Designing a nanobody against HypA

The target is the hydrogenase maturation factor HypA from an unclassified Treponema, a protein whose family helps deliver nickel to hydrogenases. The sequence used may cover only one domain.

Target sequence: MHELPLVRNLLTLILDRAEEAEAEQVVAIELSVGELCDAQPDWIGRYFRLAAKGTIAEDAELRFSVSEARSACSACGREFRPSLGTRARIRCPFCGSDECGLSGGMDYRINSMEVR

Starting nanobody: QVQLQESGGGLVQAGGSLRLSCAASEHTFSFYAMGWFRQAPGKEREFVAAISWTGRRTYYADSVKGRFTISRDNAKRTQYLQMSSLKPEDTAVYYCAANNGVTARSIIRGGDYWGQGTQVTVSS

In silico complex, binder last:
Amino acid sequence: MHELPLVRNLLTLILDRAEEAEAEQVVAIELSVGELCDAQPDWIGRYFRLAAKGTIAEDAELRFSVSEARSACSACGREFRPSLGTRARIRCPFCGSDECGLSGGMDYRINSMEVR
Amino acid sequence: QVQLQESGGGLVQAGGSLRLSCAASEHTFSFYAMGWFRQAPGKEREFVAAISWTGRRTYYADSVKGRFTISRDNAKRTQYLQMSSLKPEDTAVYYCAANNGVTARSIIRGGDYWGQGTQVTVSS
Repeated sequence: MHELPLVRNLLTLILDRAEEAEAEQVVAIELSVGELCDAQPDWIGRYFRLAAKGTIAEDAELRFSVSEARSACSACGREFRPSLGTRARIRCPFCGSDECGLSGGMDYRINSMEVR
Repeated sequence: QVQLQESGGGLVQAGGSLRLSCAASEHTFSFYAMGWFRQAPGKEREFVAAISWTGRRTYYADSVKGRFTISRDNAKRTQYLQMSSLKPEDTAVYYCAANNGVTARSIIRGGDYWGQGTQVTVSS
């Protein structure tokens, strides 16, 4: 079984953007990793280097940042930073509703690419 | 050890059609730009067509625009050149080319990998 839908998707996005930019080389990639994501930067970096071998992204420097978890309340519409260290239900700190869901911090995002 | 292998060349009458294929031996070629060049007797090798790694973008020499179509199937690691309305001046050895660039433009400067060539002869 091959890992790695995340890393393959990432490489595909990188090369697609490099094509749109008519780049000859990908030099650096700034990645935002949601704090709720399972995968760790070290893991992403290792598998990315393997997957990118032979491509114009092979030698790209990966730079990681963390994007914060966010929740939104369906009842009042306010956005807030959820409590992450407990098993308690997410409740809106403004109106008390438990009709809240995650609105950010679950994804990986390419913030920028340096090409030449 | 052949990394790119052309097929589909042959003899055809003017106005006819041929489809050339180029198979790549390694899956990494699915991330590469690919293209076709040709060399007629006594002439320098010239660019014919190029295709980006996704197949989304193509570029053609002016002499073949509207008559030739390049395409690719990355699942089969193969690119194709569909040649229509063939003329005697299309007679040449056709070479498959690739490099690790992702754009059609990157192949125009030449490939890092080349096939052995396939002869296309267009009779009057």

The site combines a helical stretch of the target, from Leu11 to Glu20, with Glu22 just beyond it and a loop running from Lys53 to Glu58. Numbering is sequential along each chain and follows no antibody scheme. All structures and effects described here come from computation, and none has been measured at the bench.

Each variant is compared with the working design, meaning the best so far. Edited residues belong to the nanobody, whose binding loops are CDR1, CDR2 and CDR3.

Variant 1. Problem: In CDR3, Asn100 grazes the target's Gly54, Thr55 and Ile56, while Val102 rests against its Leu15, Ala18, Glu19 and Ile56. What follows from aspartate in place of Asn100 and glutamate in place of Val102? Solution: The variant underperforms badly in silico, yields no reliable pose and is dropped. A negative charge probably suits neither valine's largely nonpolar niche nor the acidic surface nearby, though either edit could be responsible.

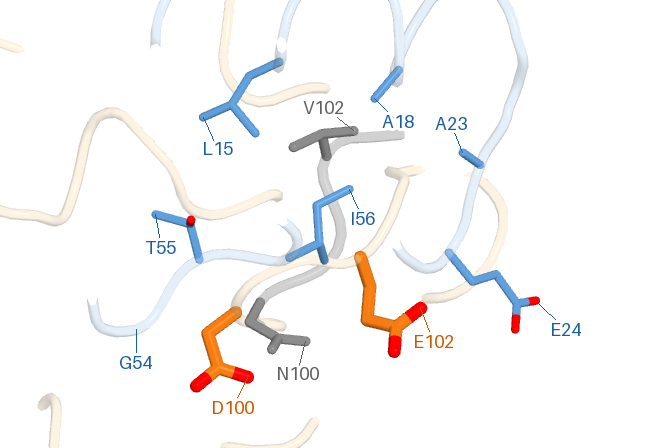
Asp100 and Glu102 are overlaid on the earlier pose near the target's Leu15, Ala18 and Ile56, with old side chains gray, new ones orange and target residues blue. Dashes in these pictures mark polar contacts in a single prediction; the text follows the consensus of the predictions, so the two can differ.

Variant 2. Problem: Thr54 in CDR2 hydrogen-bonds to the target's Glu19. How does arginine in place of Thr54 fare? Solution: The edit is computed to be favorable and enters the working design. Arg54 lies against the target's Asp16 and forms a salt bridge with it. A long, positive side chain seems well matched to this acidic helix face.

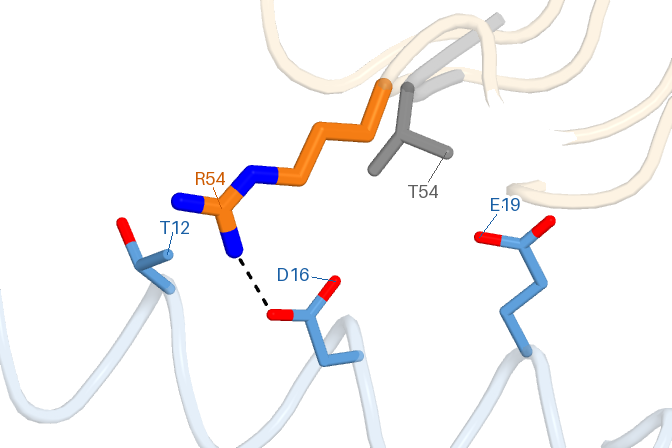
Arginine in place of Thr54 is shown with the target's Thr12, Asp16 and Glu19.

Variant 3. Problem: Asn100 still makes only glancing contact with the target's Gly54, Thr55 and Ile56. What does leucine in place of Asn100 do? Solution: It is expected to hurt severely and is not kept. No dependable pose emerges, and the slight contacts of asparagine do not explain so large a loss.

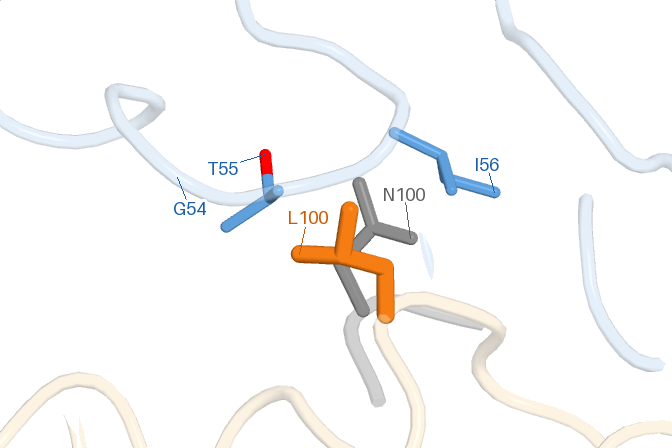
Leucine in place of Asn100 appears beside the target's Gly54, Thr55 and Ile56.

Variant 4. Problem: Met34 in CDR1 has no consistent contact with the target, and Asn100 skims the target loop. What happens with serine in place of Met34 and lysine in place of Asn100? Solution: The pair outperforms the working design in silico, and both edits are carried forward. Lys100 leans on the target's Gly54 and forms a salt bridge with its Glu58, while Ser34 makes no lasting contact. The nanobody's Arg105 also regains a salt bridge to the target's Glu22 that it had at the start. Lysine's reach may contribute, but an indirect effect of serine cannot be excluded.

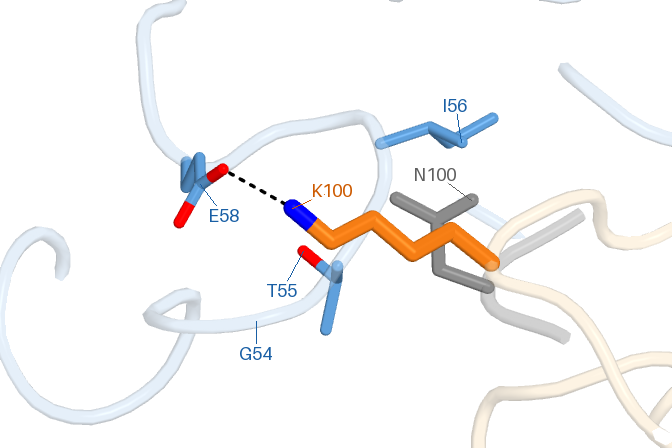
Lysine in place of Asn100 is drawn with the target's Gly54, Thr55, Ile56 and Glu58.

Variant 5. Problem: Arg54 pairs with the target's Asp16, and Thr103 in CDR3 sits against its Glu19 and Glu22. How do asparagine in place of Arg54 and serine in place of Thr103 compare? Solution: Together they are computed to be unfavorable and are discarded. Asn54 offers Asp16 only a hydrogen bond, Ser103 just brushes Glu19, and the nanobody's Arg56 loses a salt bridge to the target's Glu20. Reduced charge pairing and looser packing are both plausible causes.

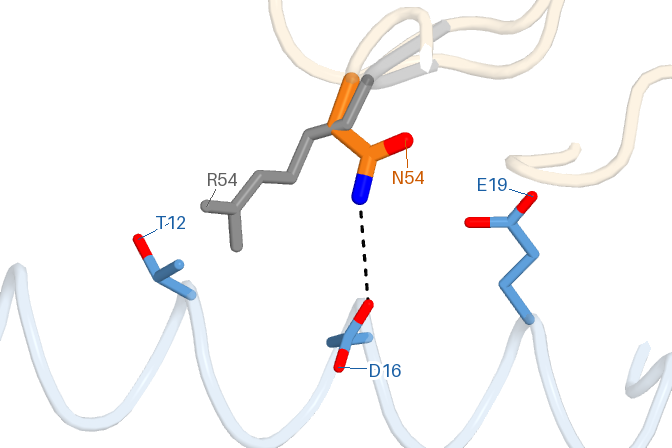
Asparagine in place of Arg54 is shown near the target's Thr12, Asp16 and Glu19.

Variant 6. Problem: Arg57 in CDR2 has only marginal contact with the target's Glu19. What is the effect of leucine in place of Arg57? Solution: The variant underperforms in silico, so arginine stays. Leu57 is just as marginal, leaving the contacts with no explanation to offer. Positive charge may help at a distance from this acidic surface.

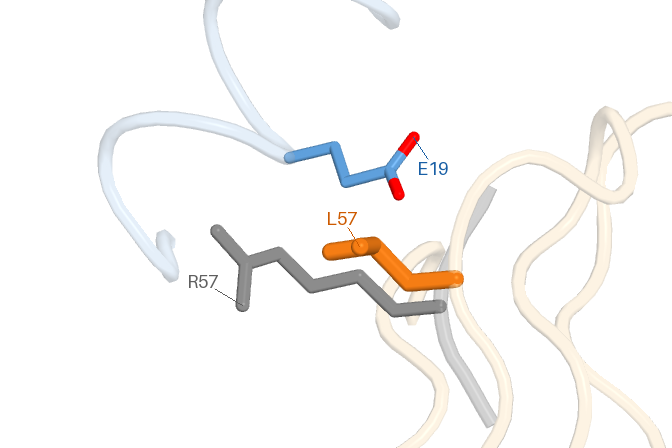
Leucine in place of Arg57 appears with the target's Glu19.

Variant 7. Problem: Arg54 forms a salt bridge with the target's Asp16, and Arg56 does so with both Asp16 and Glu20. What comes of histidine in place of Arg54 and asparagine in place of Arg56? Solution: This combination is expected to hurt greatly and is set aside. His54 hydrogen-bonds to Asp16, and Asn56 merely grazes the target's Glu19. Shorter, largely neutral side chains apparently cannot replace the charge pairing of the arginines.

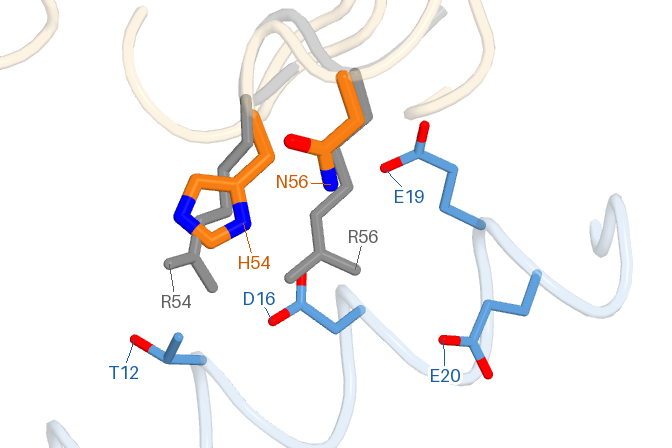
His54 and Asn56, replacing arginines, are drawn with the target's Asp16, Glu19 and Glu20.

Variant 8. Problem: Arg54 lies against the target's Asp16, while Gly101 in CDR3 lightly touches its Ile56. Where do isoleucine in place of Arg54 and phenylalanine in place of Gly101 lead? Solution: The result is computed to be highly unfavorable, with no trustworthy pose, and neither edit is kept. Isoleucine cannot form a salt bridge, and a ring in glycine's position could crowd the target or distort CDR3. Their separate effects are unknown.

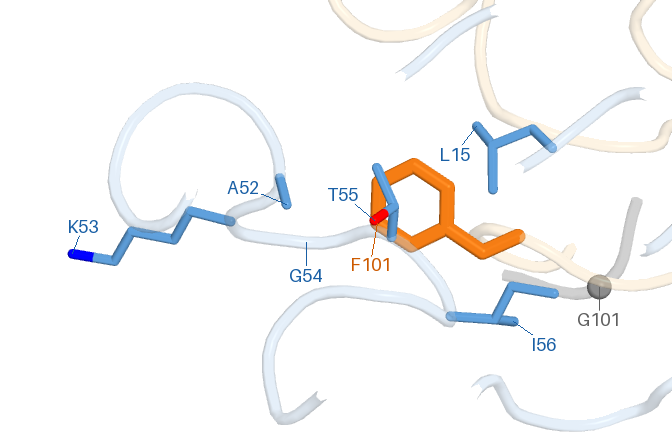
Phenylalanine in place of Gly101 is overlaid on the earlier pose near the target's Leu15, Gly54, Thr55 and Ile56.

Variant 9. Problem: Lys100 contacts the target's Gly54 and pairs with its Glu58. How does valine in place of Lys100 perform? Solution: It performs about equally in silico, and the working design retains lysine. Val100 settles against the target's Thr55, while the Glu58 salt bridge disappears, as does that between the nanobody's Arg56 and the target's Glu20. Neither bridge seems essential, perhaps because the new packing compensates. The contacts do not reveal why valine is tolerated when leucine was not, though leucine was tried before Ser34 was present.

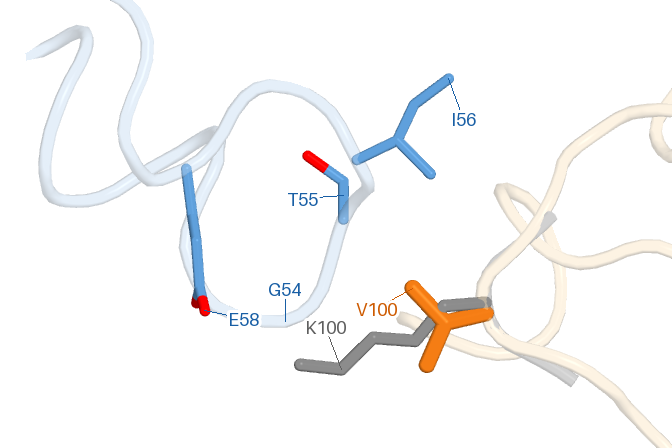
Valine in place of Lys100 is shown with the target's Gly54, Thr55, Ile56 and Glu58.

Variant 10. Problem: Trp53 in CDR2 covers the target's Thr12, Leu15, Asp16 and Glu19, hydrogen-bonding to the last, and Arg56 pairs with its Asp16 and Glu20. What results from tyrosine in place of Trp53 and lysine in place of Arg56? Solution: These edits are expected to hurt and are not adopted. Tyr53 packs against Leu15 and hydrogen-bonds to Asp16 and to the backbone of Thr12 and Asp16. Lys56 only skims Asp16 and Glu19, and the nanobody's Arg54 stops packing against Asp16. Preserving aromatic character and charge seems insufficient, perhaps because the broader indole and guanidinium groups fit better.

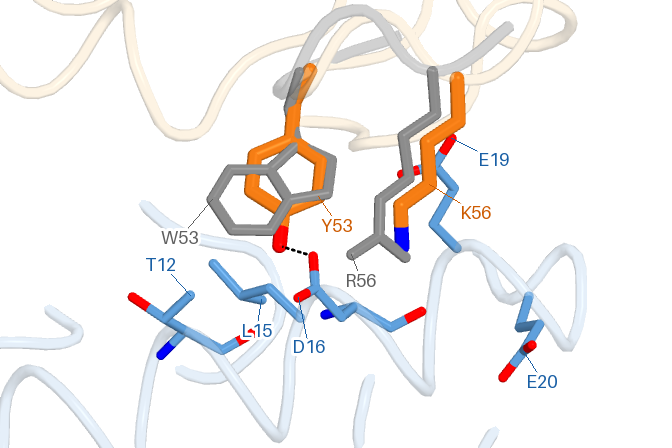
Tyr53 and Lys56, replacing tryptophan and arginine, appear with the target's Thr12, Leu15, Asp16, Glu19 and Glu20.

Variant 11. Problem: Trp53 lies across the target helix, and Arg105 in CDR3 forms a salt bridge with the target's Glu22. How does the design respond to aspartate in place of Trp53 and tyrosine in place of Arg105? Solution: It underperforms by a wide margin in silico, with no credible pose, and the edits are dropped. Aspartate would trade a broad packing surface for negative charge beside the target's Asp16 and Glu19, while tyrosine would give up a salt bridge. Either could be costly.

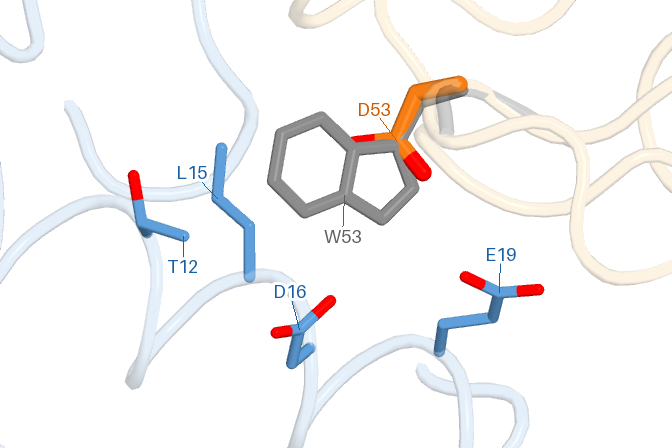
Aspartate in place of Trp53 is overlaid on the earlier pose with the target's Thr12, Leu15, Asp16 and Glu19.

Variant 12. Problem: Ser52 in CDR2 nestles against the target's Glu19 and hydrogen-bonds to it, while Lys100 meets its Gly54 and Glu58. What do lysine in place of Ser52 and tyrosine in place of Lys100 bring? Solution: The pair is computed to be strongly unfavorable and is abandoned. No pose is predicted with confidence. Lysine may be too long for serine's spot despite its complementary charge, or tyrosine may fit poorly against the target loop.

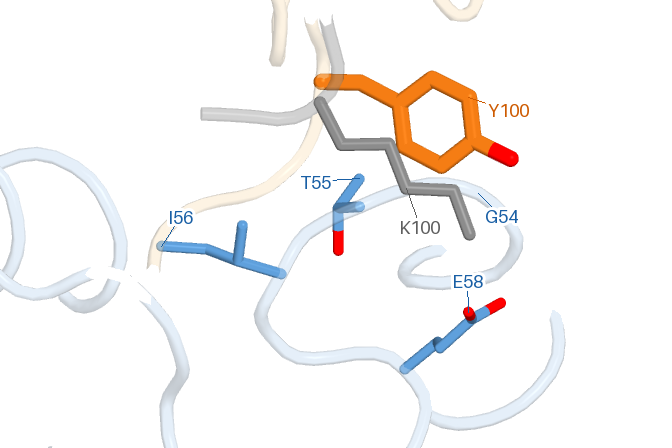
Tyrosine in place of Lys100 is overlaid on the earlier pose beside the target's Gly54, Thr55, Ile56 and Glu58.

Variant 13. Problem: Tyr32 in CDR1 rests on the target's Gly54 and hydrogen-bonds to its backbone, and the nanobody's Arg54 pairs with the target's Asp16. What about alanine in place of Tyr32 and tyrosine in place of Arg54? Solution: A large loss is expected, and the working design stands. The variant has no reliable pose, possibly because it gives up contacts with the loop and the helix at once.

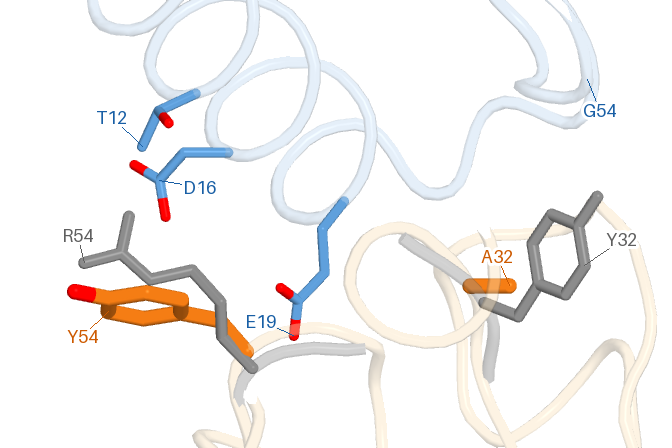
Ala32 and Tyr54, replacing tyrosine and arginine, are drawn with the target's Thr12, Asp16, Glu19 and Gly54.

Variant 14. Problem: Trp53 spans the target's Thr12, Leu15, Asp16 and Glu19. What does glutamine in place of Trp53 do on its own? Solution: The edit is expected to hurt, so tryptophan remains. The backbones of the nanobody's Gln53, Arg54 and Gly55 now hydrogen-bond to Glu19, and Arg54 also packs against it. However, the nanobody's Arg56 loses its bridge to the target's Glu20, its Val102 no longer packs against Leu15, and its Thr103 no longer packs against Glu19. The indole probably both covers the helix and helps seat neighboring residues.

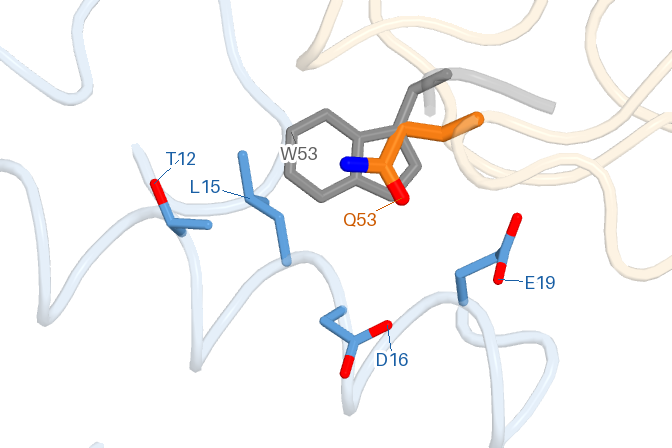
Glutamine in place of Trp53 is shown with the target's Thr12, Leu15, Asp16 and Glu19.

Variant 15. Problem: Ser52 hydrogen-bonds to the target's Glu19, and Arg109 in CDR3 forms a salt bridge with its Glu24. How do tryptophan in place of Ser52 and tryptophan in place of Arg109 fare? Solution: The variant falls far behind in silico, lacks a dependable pose and is not retained. Crowding at position 52 is a plausible cause, as is the loss of charge at position 109.

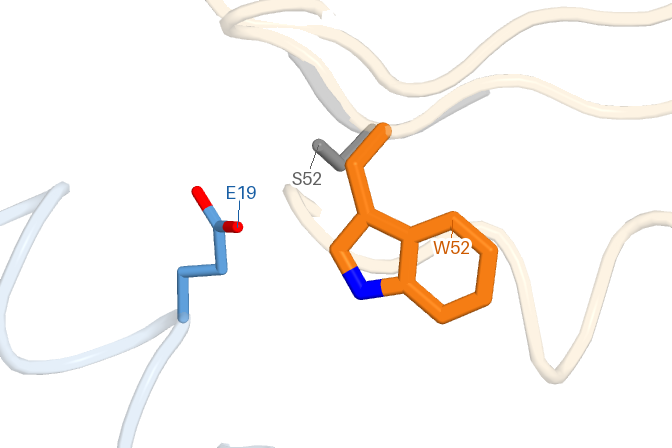
Tryptophan in place of Ser52 appears beside the target's Glu19.

Variant 16. Problem: Ser52 contacts the target's Glu19, and Arg56 pairs with its Asp16 and Glu20. What follows from methionine in place of Ser52 and serine in place of Arg56? Solution: The edits are computed to be very unfavorable and are dropped, with no convincing pose. Methionine lacks serine's hydroxyl, and serine lacks arginine's reach and charge, so both may weaken the modelled hold on the acidic helix.

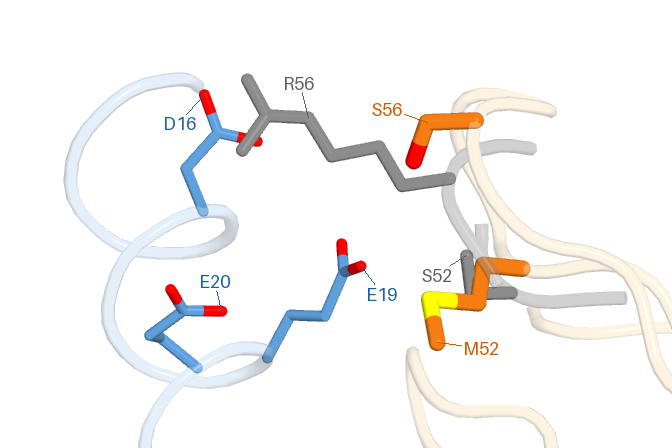
Met52 and Ser56, replacing serine and arginine, are drawn with the target's Asp16, Glu19 and Glu20.

Variant 17. Problem: In CDR1, Ser30 has no persistent target contact, while Phe31 packs against the target's Leu11, Leu15 and Thr55. What happens with isoleucine in place of Ser30 and tyrosine in place of Phe31? Solution: The variant outperforms the working design in silico, and both edits are kept. Tyr31 preserves phenylalanine's contacts, Ile30 makes no steady ones, and the nanobody's Thr28 now rests on the target's Gly54. CDR1 may sit more snugly, but the gain cannot be assigned to either edit.

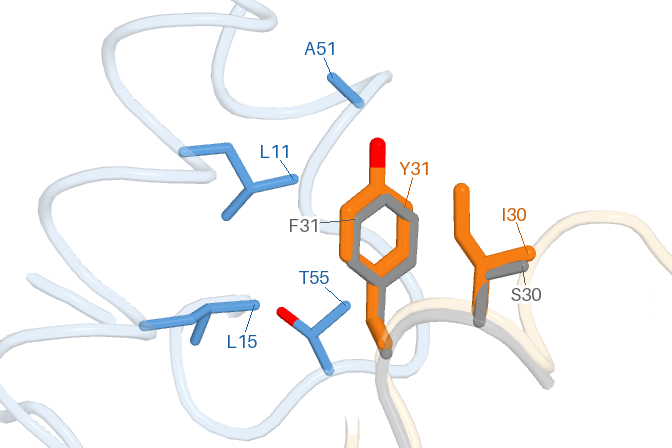
Tyr31 and Ile30, replacing phenylalanine and serine, are shown with the target's Leu11, Leu15, Ala51 and Thr55.

The best design overall is variant 17, carrying Ile30, Tyr31, Ser34, Arg54 and Lys100. It far outperforms the starting nanobody in silico, although its interface is predicted with only moderate confidence.

Final nanobody: QVQLQESGGGLVQAGGSLRLSCAASEHTFIYYASGWFRQAPGKEREFVAAISWRGRRTYYADSVKGRFTISRDNAKRTQYLQMSSLKPEDTAVYYCAANKGVTARSIIRGGDYWGQGTQVTVSS

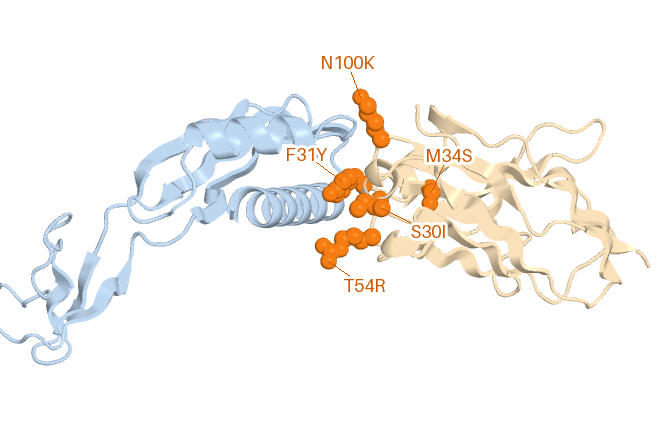
The whole final complex shows the target in pale blue, the nanobody in pale orange and side chains that differ from the start as orange spheres.

On this target, the predictions favor nonpolar packing around Leu15, flanked by positive charge. On the nanobody, that packing comes from an aromatic ring at 31, tryptophan at 53 and valine at 102. Arginines at 54 and 56 meet the target's Asp16, Arg105 meets its Glu22, and arginine is preferred to leucine at 57 despite little contact. The nanobody's small, hydroxyl-bearing Ser52 and Thr103 sit against the target's Glu19. Along the target loop, the nanobody's Thr28 and Tyr32 rest on Gly54, and position 100 accepts lysine or valine.

The predictions argue against replacing the nanobody's Trp53, removing its CDR2 arginines or putting leucine at 100. They also disfavor acidic residues facing this site and larger side chains at 52 or 101, though these were tried only alongside other edits.